The binder covered a mostly helical patch on a nuclear transport factor 2 family protein from Flavobacterium, where aromatic and aliphatic side chains lay beside several lysines and a loop carrying further positive charge. The binder was a nanobody that reached this surface with all three of its binding loops, CDR1, CDR2 and CDR3. All structures and binding effects described here were computed, and experiments might show something different.

Target sequence: MTPSEKIIHQLYTSIANGAISEMESCYSPNVKFHDPIFGTLKGMEVPKMWKMLIEKSKENLAIEYTIIKSNTYKGTAQWTAIYTFGKNKRQIKNIIKSEFHFKDGLIIKQNDDFNIWNWAKQAFGFSGFLFGWTGYMQKKIHDKAKFSLKNYKEAV

Starting nanobody: EVQLAESGGGLVEPGGSLRLSCAASGRTFDIVVMGWGRQAPGKQRELVATILGDGTTAYVDSVKGRFTISRDNAKNTVYLQMNSLKPEDTAVYYCNAIDLSDNLDITDSWGQGTQVTVSS

This is the structural model for those sequences.
Amino acid sequence: MTPSEKIIHQLYTSIANGAISEMESCYSPNVKFHDPIFGTLKGMEVPKMWKMLIEKSKENLAIEYTIIKSNTYKGTAQWTAIYTFGKNKRQIKNIIKSEFHFKDGLIIKQNDDFNIWNWAKQAFGFSGFLFGWTGYMQKKIHDKAKFSLKNYKEAV
Amino acid sequence: EVQLAESGGGLVEPGGSLRLSCAASGRTFDIVVMGWGRQAPGKQRELVATILGDGTTAYVDSVKGRFTISRDNAKNTVYLQMNSLKPEDTAVYYCNAIDLSDNLDITDSWGQGTQVTVSS
Repeated sequence: MTPSEKIIHQLYTSIANGAISEMESCYSPNVKFHDPIFGTLKGMEVPKMWKMLIEKSKENLAIEYTIIKSNTYKGTAQWTAIYTFGKNKRQIKNIIKSEFHFKDGLIIKQNDDFNIWNWAKQAFGFSGFLFGWTGYMQKKIHDKAKFSLKNYKEAV
Repeated sequence: EVQLAESGGGLVEPGGSLRLSCAASGRTFDIVVMGWGRQAPGKQRELVATILGDGTTAYVDSVKGRFTISRDNAKNTVYLQMNSLKPEDTAVYYCNAIDLSDNLDITDSWGQGTQVTVSS
């Protein structure tokens, strides 16, 4: 396993297992992250986001992944997050493609991409099918995710 | 918890009109979808009309042109104007709201319902 492949492996396994220190050690302090829900996050916001998501999942998170390609400078992987969501305990199966850039053995850039409408169908049910493609719904999801992250109190 | 209170049901002749209203109260964060479903005797509940906070609407085909949904975001209240009522519109009508919390929890709530009867 190459150094870049080890970092990708450590990231996904640490998130799945709730191993916070191992997750944090994957990232550069100057990392830039993007996904369809949170938008752009920088630096310490990135491990903070993962801490919040791990805590919120409460042992109901399963991760499967495949490393597609990597070299010293970049890598790609596909991963599936399986969890229950919301008060109605709706099952989410989210398929994400991640693009990584590496510097000095650390992730300096990560772009996650997935179908926000498909996510919204699962999260909101039929209303997500009808409206999950709309700018209104996607902006509401984004604004609430950012607000939740801003107000998340990290454990010691 | 979101609490929904419907009103405006009743008995009406075919071709008549009714206006349903529903207010959401209790602990709410952001009600992103409101709507109406109905359940006729011996049938499954069906969604009839929905409306987003920005005014975007959707209707089932059987009510298009006859029913109009609207909402008052300041009062978290949704309305259903029902015109040209038909006997097949007879059902218990239920208010629906989807609340999106600040931590992305979604609550899908339904009211206790109001009877609409269209007698021939």

Residues are numbered sequentially along each chain, not by an antibody convention. In the starting model, Asp30 in CDR1 paired with target Lys140 and Lys144, while CDR2 lay against target Phe131 and Tyr136. CDR3 supplied the hydrophobic Leu100, Leu104 and Ile106, along with Asp102 and Asp108, which formed salt bridges to target Lys144 and Arg90, respectively.

The first variant, A58E with L104G, was predicted to bind more weakly than the start. Binder Ala58 in CDR2 had rested on target Leu130 and Phe131, and binder Leu104 on target Phe85 and Ala145, beside Lys144. The variant could not be placed reliably on the target. Either a charge beside nonpolar residues or the loss of the leucine side chain could have been responsible.

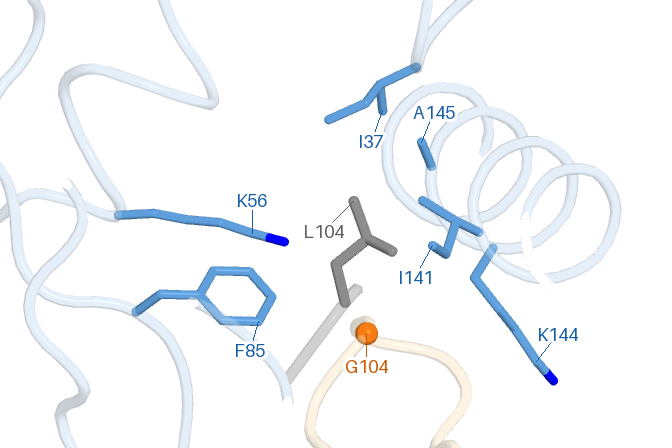
L104G is shown with the old side chain in gray, the new residue in orange and target residues, including Phe85, Lys144 and Ala145, in blue. These views use one predicted model apiece and draw its polar contacts as dashes; only those that persist from model to model count as bonds in the text.

For D30E with L104E, the predicted effect was strongly negative. Glutamate kept the charge at binder position 30 but lengthened the side chain facing the target lysines. At position 104 it put a carboxylate where leucine had made nonpolar contacts, which seemed the likelier cost. With no dependable model of the complex, the changes could not be told apart.

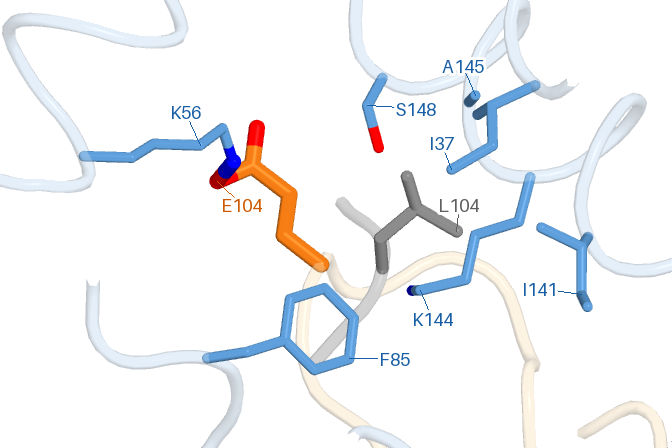
L104E is shown near target Lys56, Phe85, Ile141, Lys144 and Ala145.

Combining D54F and D108N was predicted to diminish binding. Binder Phe54 in CDR2 lay against target Tyr136, as the aspartate had, while neutral Asn108 gave up the salt bridge to target Arg90 and found no lasting partner. Elsewhere, binder Asp30 lost its pairing with target Lys140. The lost charge pairs may have outweighed gains such as binder Leu100 reaching target Ile141.

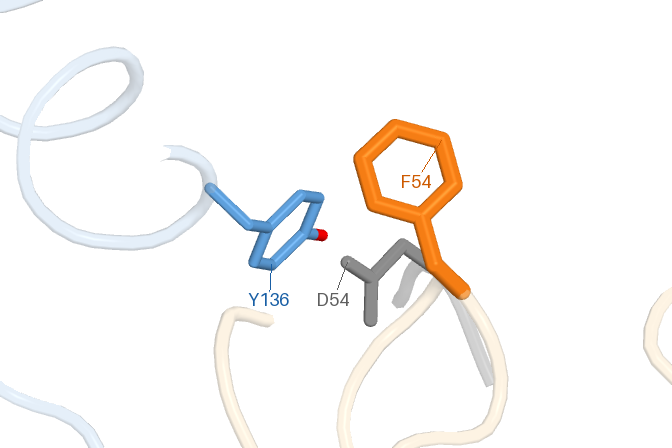
D54F is shown beside target Tyr136.

D30Y alone was predicted to bind more weakly than the starting design. It removed the CDR1 carboxylate that had bridged target Lys140 and Lys144. The tyrosine's contacts remained uncertain, but the result suggested that a small acid suited this lysine pair better than a large neutral ring.

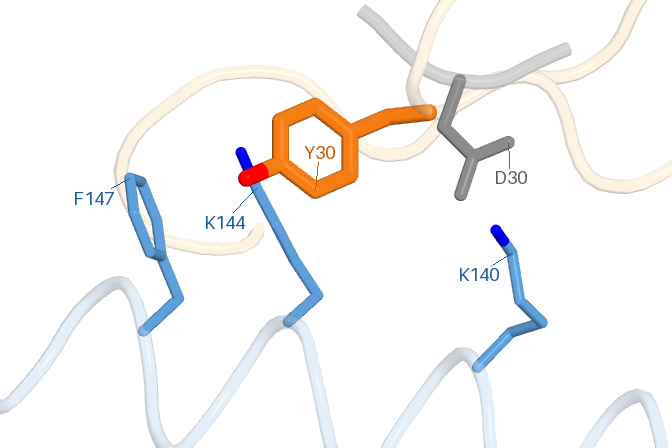
D30Y is shown with target Lys140, Lys144 and Phe147.

The predicted effect of G53Y was negative. Binder Gly53 in CDR2 had only grazed target Tyr136, and no trustworthy placement emerged for the variant. Glycine takes little room and allows unusual backbone angles, so tyrosine may have crowded the site or strained the loop.

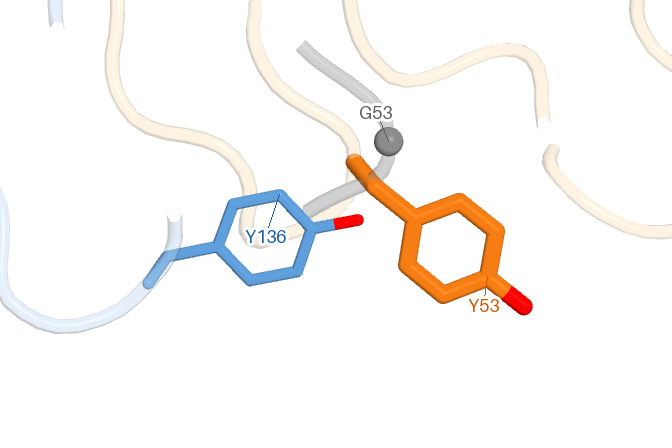
G53Y is shown next to target Tyr136.

Together, V32L and T56P were predicted to diminish binding sharply. Binder Val32 in CDR1 had touched target Lys140, and binder Thr56 in CDR2 had leaned on target Phe131. Leucine added bulk, while proline restricted the backbone and removed an amide hydrogen. Either might have disturbed the fit, though the modelled complex was too uncertain to show how.

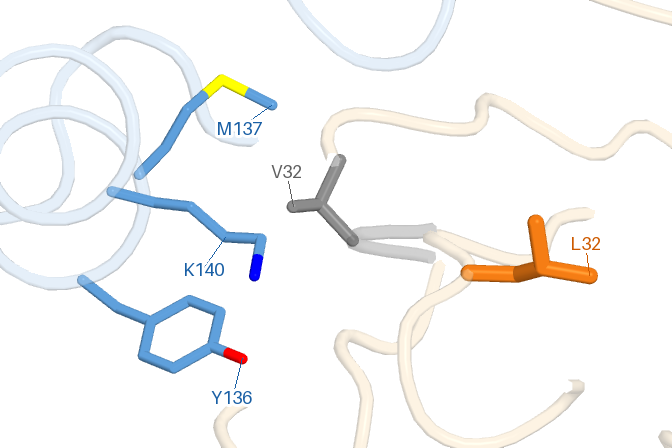
V32L is shown with target Tyr136, Met137 and Lys140.

S101D was predicted to bind more tightly than the start and became the best design so far. This CDR3 position only brushed target Lys144, both as serine and as aspartate, so its direct contacts did not explain the gain. A longer-range attraction between the new acid and the nearby target lysines was plausible. Asp101 was carried forward.

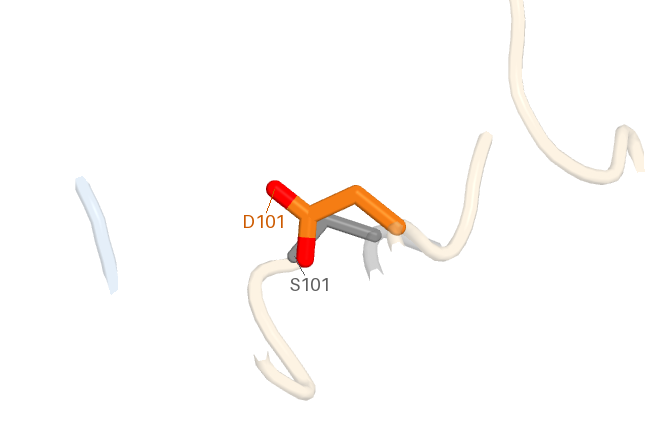
S101D is shown on the binder, with no target residue near enough to be drawn.

On that background, L100P with D101A had a strongly negative predicted effect. Binder Leu100 had lain along target Lys140 and Lys144, and the variant had no reliable bound arrangement. Proline may have distorted CDR3 and cost that packing, while alanine removed the newly added charge.

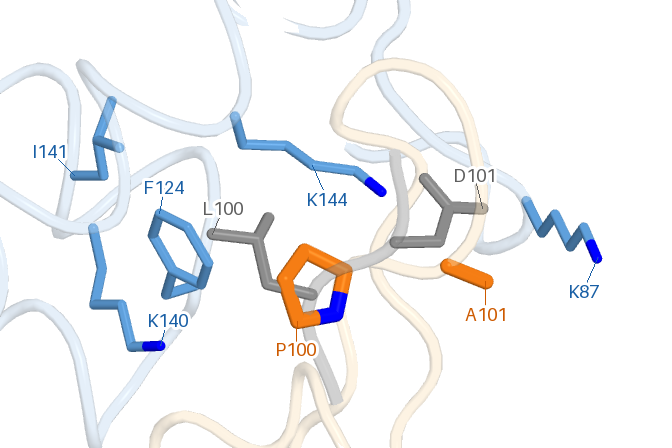
L100P and D101A are shown with target Phe124, Lys140, Ile141 and Lys144.

The variant carrying L52D and I106V was predicted to bind more weakly than the best design so far. In CDR2, Asp52 kept the leucine's contacts with target Phe131 and Tyr136 and hydrogen-bonded to target Thr134, but no longer reached Met137. Binder Val106 still met target Phe85 and Phe124 and added a backbone hydrogen bond with target Lys87. The new bonds apparently did not make up for smaller side chains and a charge among aromatic rings.

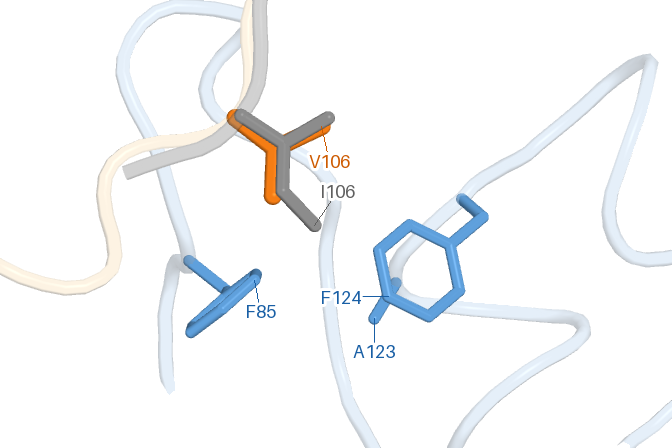
I106V is shown against target Phe85, Ala123 and Phe124.

Pairing D30Y with G53V was predicted to diminish binding greatly. In the best design so far, binder Asp30 held both target lysines, and the Gly53 backbone hydrogen-bonded to target Tyr136. The new contacts could not be established. The outcome agreed with the earlier single changes, which had favored aspartate and glycine at these positions.

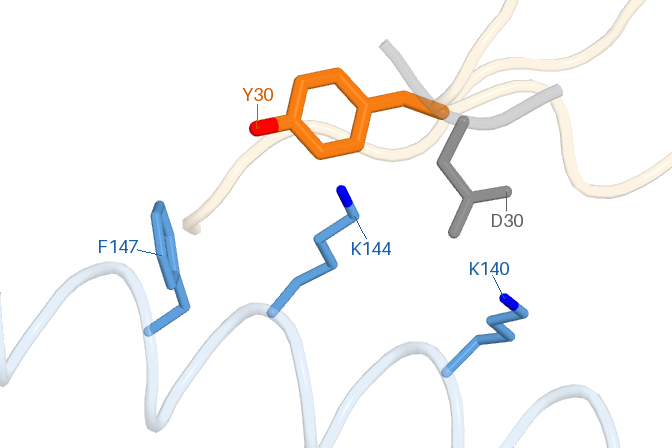
D30Y is shown near target Lys140, Lys144 and Phe147, with the variant laid onto the earlier design's pose.

N103M left predicted binding essentially unchanged. This CDR3 residue kept its backbone hydrogen bond to target Lys56, and methionine added side-chain packing there. Binder Asp105 gained a hydrogen bond to the target Lys87 backbone, but losses included the salt bridge from binder Asp108 to target Arg90. Gains and losses may have cancelled, and the change was not kept.

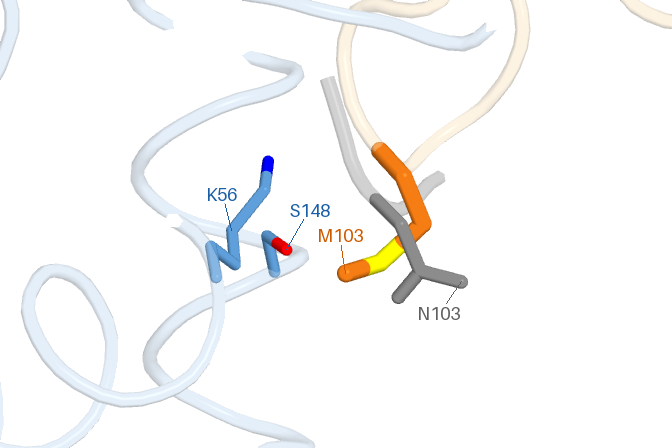
N103M is shown with target Lys56 and Ser148.

With L52F and L104Q, the nanobody was predicted to bind far more weakly. Binder Phe52 retained target Tyr136 and Met137 but lost Phe131 and Thr134. Binder Gln104 stayed near target Lys144 and Ala145 but lost Phe85 and Ile141. Both positions thus gave up an aromatic partner, probably through a poorer shape in one case and added polarity in the other, and neither could be blamed alone.

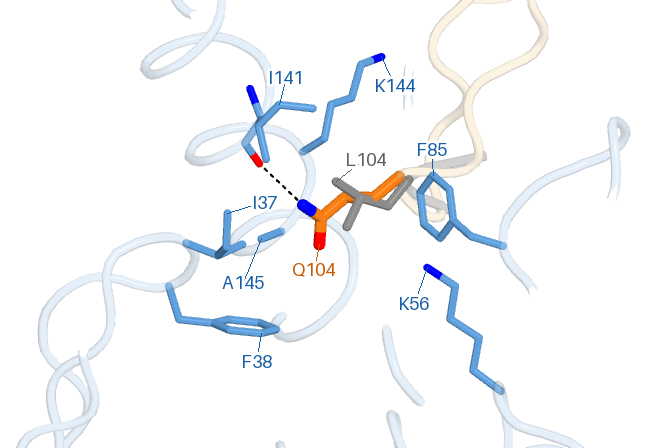
L104Q is shown among target Ile37, Phe38, Phe85, Ile141, Lys144 and Ala145.

L100Y with D105Y was predicted to boost binding. Binder Tyr100 kept the leucine's contacts with target Lys140 and Lys144, also reached Phe124 and Ile141, and made a backbone hydrogen bond to Lys144. Binder Tyr105 traded the aspartate's salt bridge with target Lys56 for packing against Phe85 and Gly86 in the target loop. Elsewhere, binder Ile98 gained target Phe124, while contacts with target Met137 fell away. The broad rings probably covered this surface more fully, and both joined Asp101 in the best design so far.

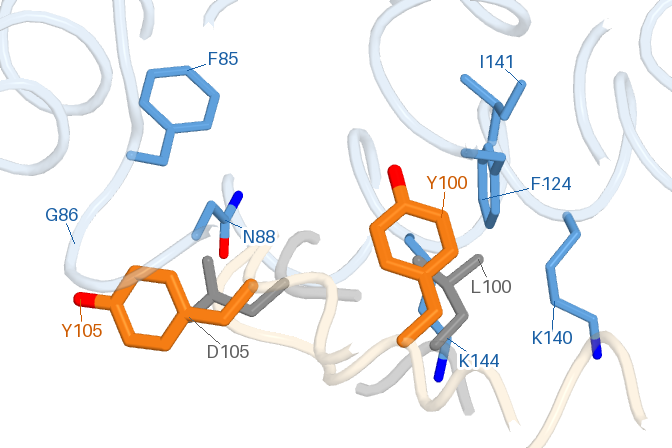
L100Y and D105Y are shown with target Phe85, Gly86, Phe124, Lys140, Ile141 and Lys144.

The reversal Y100L had a negative predicted effect. Leucine still touched target Phe124 and Lys144, but lacked the contacts with Lys140 and Ile141 and the backbone hydrogen bond. Because binder Tyr105 remained, this variant isolated a contribution from Tyr100, whose ring presumably better spanned the hydrophobic residues and the lysines' hydrocarbon stems. Tyr100 was retained.

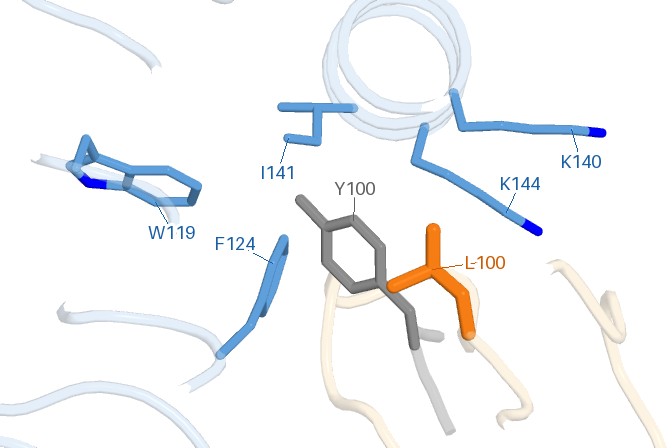
Y100L is shown with target Trp119, Phe124, Lys140, Ile141 and Lys144.

Y105N was predicted to diminish binding. The asparagine touched target Lys87 and hydrogen-bonded to its backbone, replacing the tyrosine's packing on Phe85 and Gly86. Backbone hydrogen bonds from binder Asp102 to target Ser148 and from binder Leu104 to target Asn88 also disappeared. This suggested that the ring helped seat the surrounding stretch of CDR3, although it did not test tyrosine against the original aspartate.

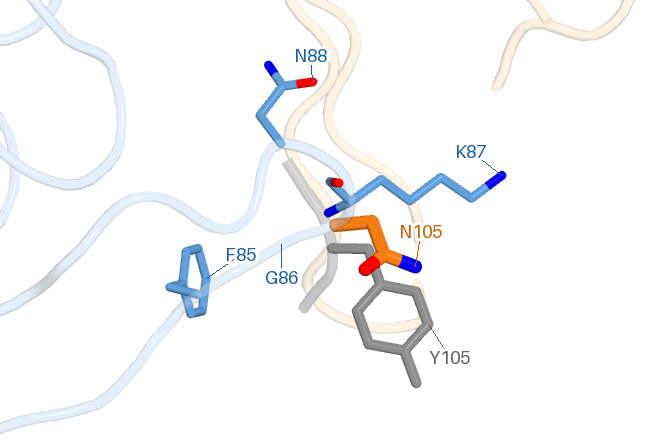
Y105N is shown beside target Phe85, Gly86, Lys87 and Asn88.

The best design overall carried S101D, L100Y and D105Y. It was predicted to bind far more tightly than the start, with moderate confidence in the modelled interface.

Final nanobody: EVQLAESGGGLVEPGGSLRLSCAASGRTFDIVVMGWGRQAPGKQRELVATILGDGTTAYVDSVKGRFTISRDNAKNTVYLQMNSLKPEDTAVYYCNAIDYDDNLYITDSWGQGTQVTVSS

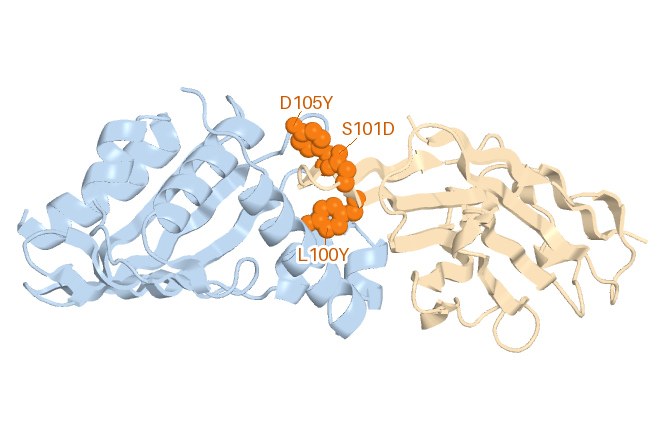
The whole final complex is shown with the target in pale blue, the binder in pale orange and the side chains that differ from the start as orange spheres.

Against this target, the predictions favored a CDR3 with large hydrophobic side chains flanked by acids. Binder Tyr100 covered target Phe124, Ile141 and the adjacent lysines, Tyr105 and Leu104 lay on target Phe85, and Ile106 met target Phe124. Aspartates at binder positions 30, 102 and 108 paired with the target's Lys140, Lys144 and Arg90, and another at 101 helped with little direct contact. In CDR2, the favored design kept Gly53, with Leu52, Thr56 and Ala58 around target Phe131.

The predictions disfavored tyrosine in place of binder Asp30, bulk at position 53, and the smaller side chains tried in place of Tyr100 and Tyr105. On the less certain evidence of paired changes, they also argued against proline at 56 or 100, glycine or polar residues at 104, loss of the acid at 108, and new acids at 52 or 58, which faced the target's aromatic rings.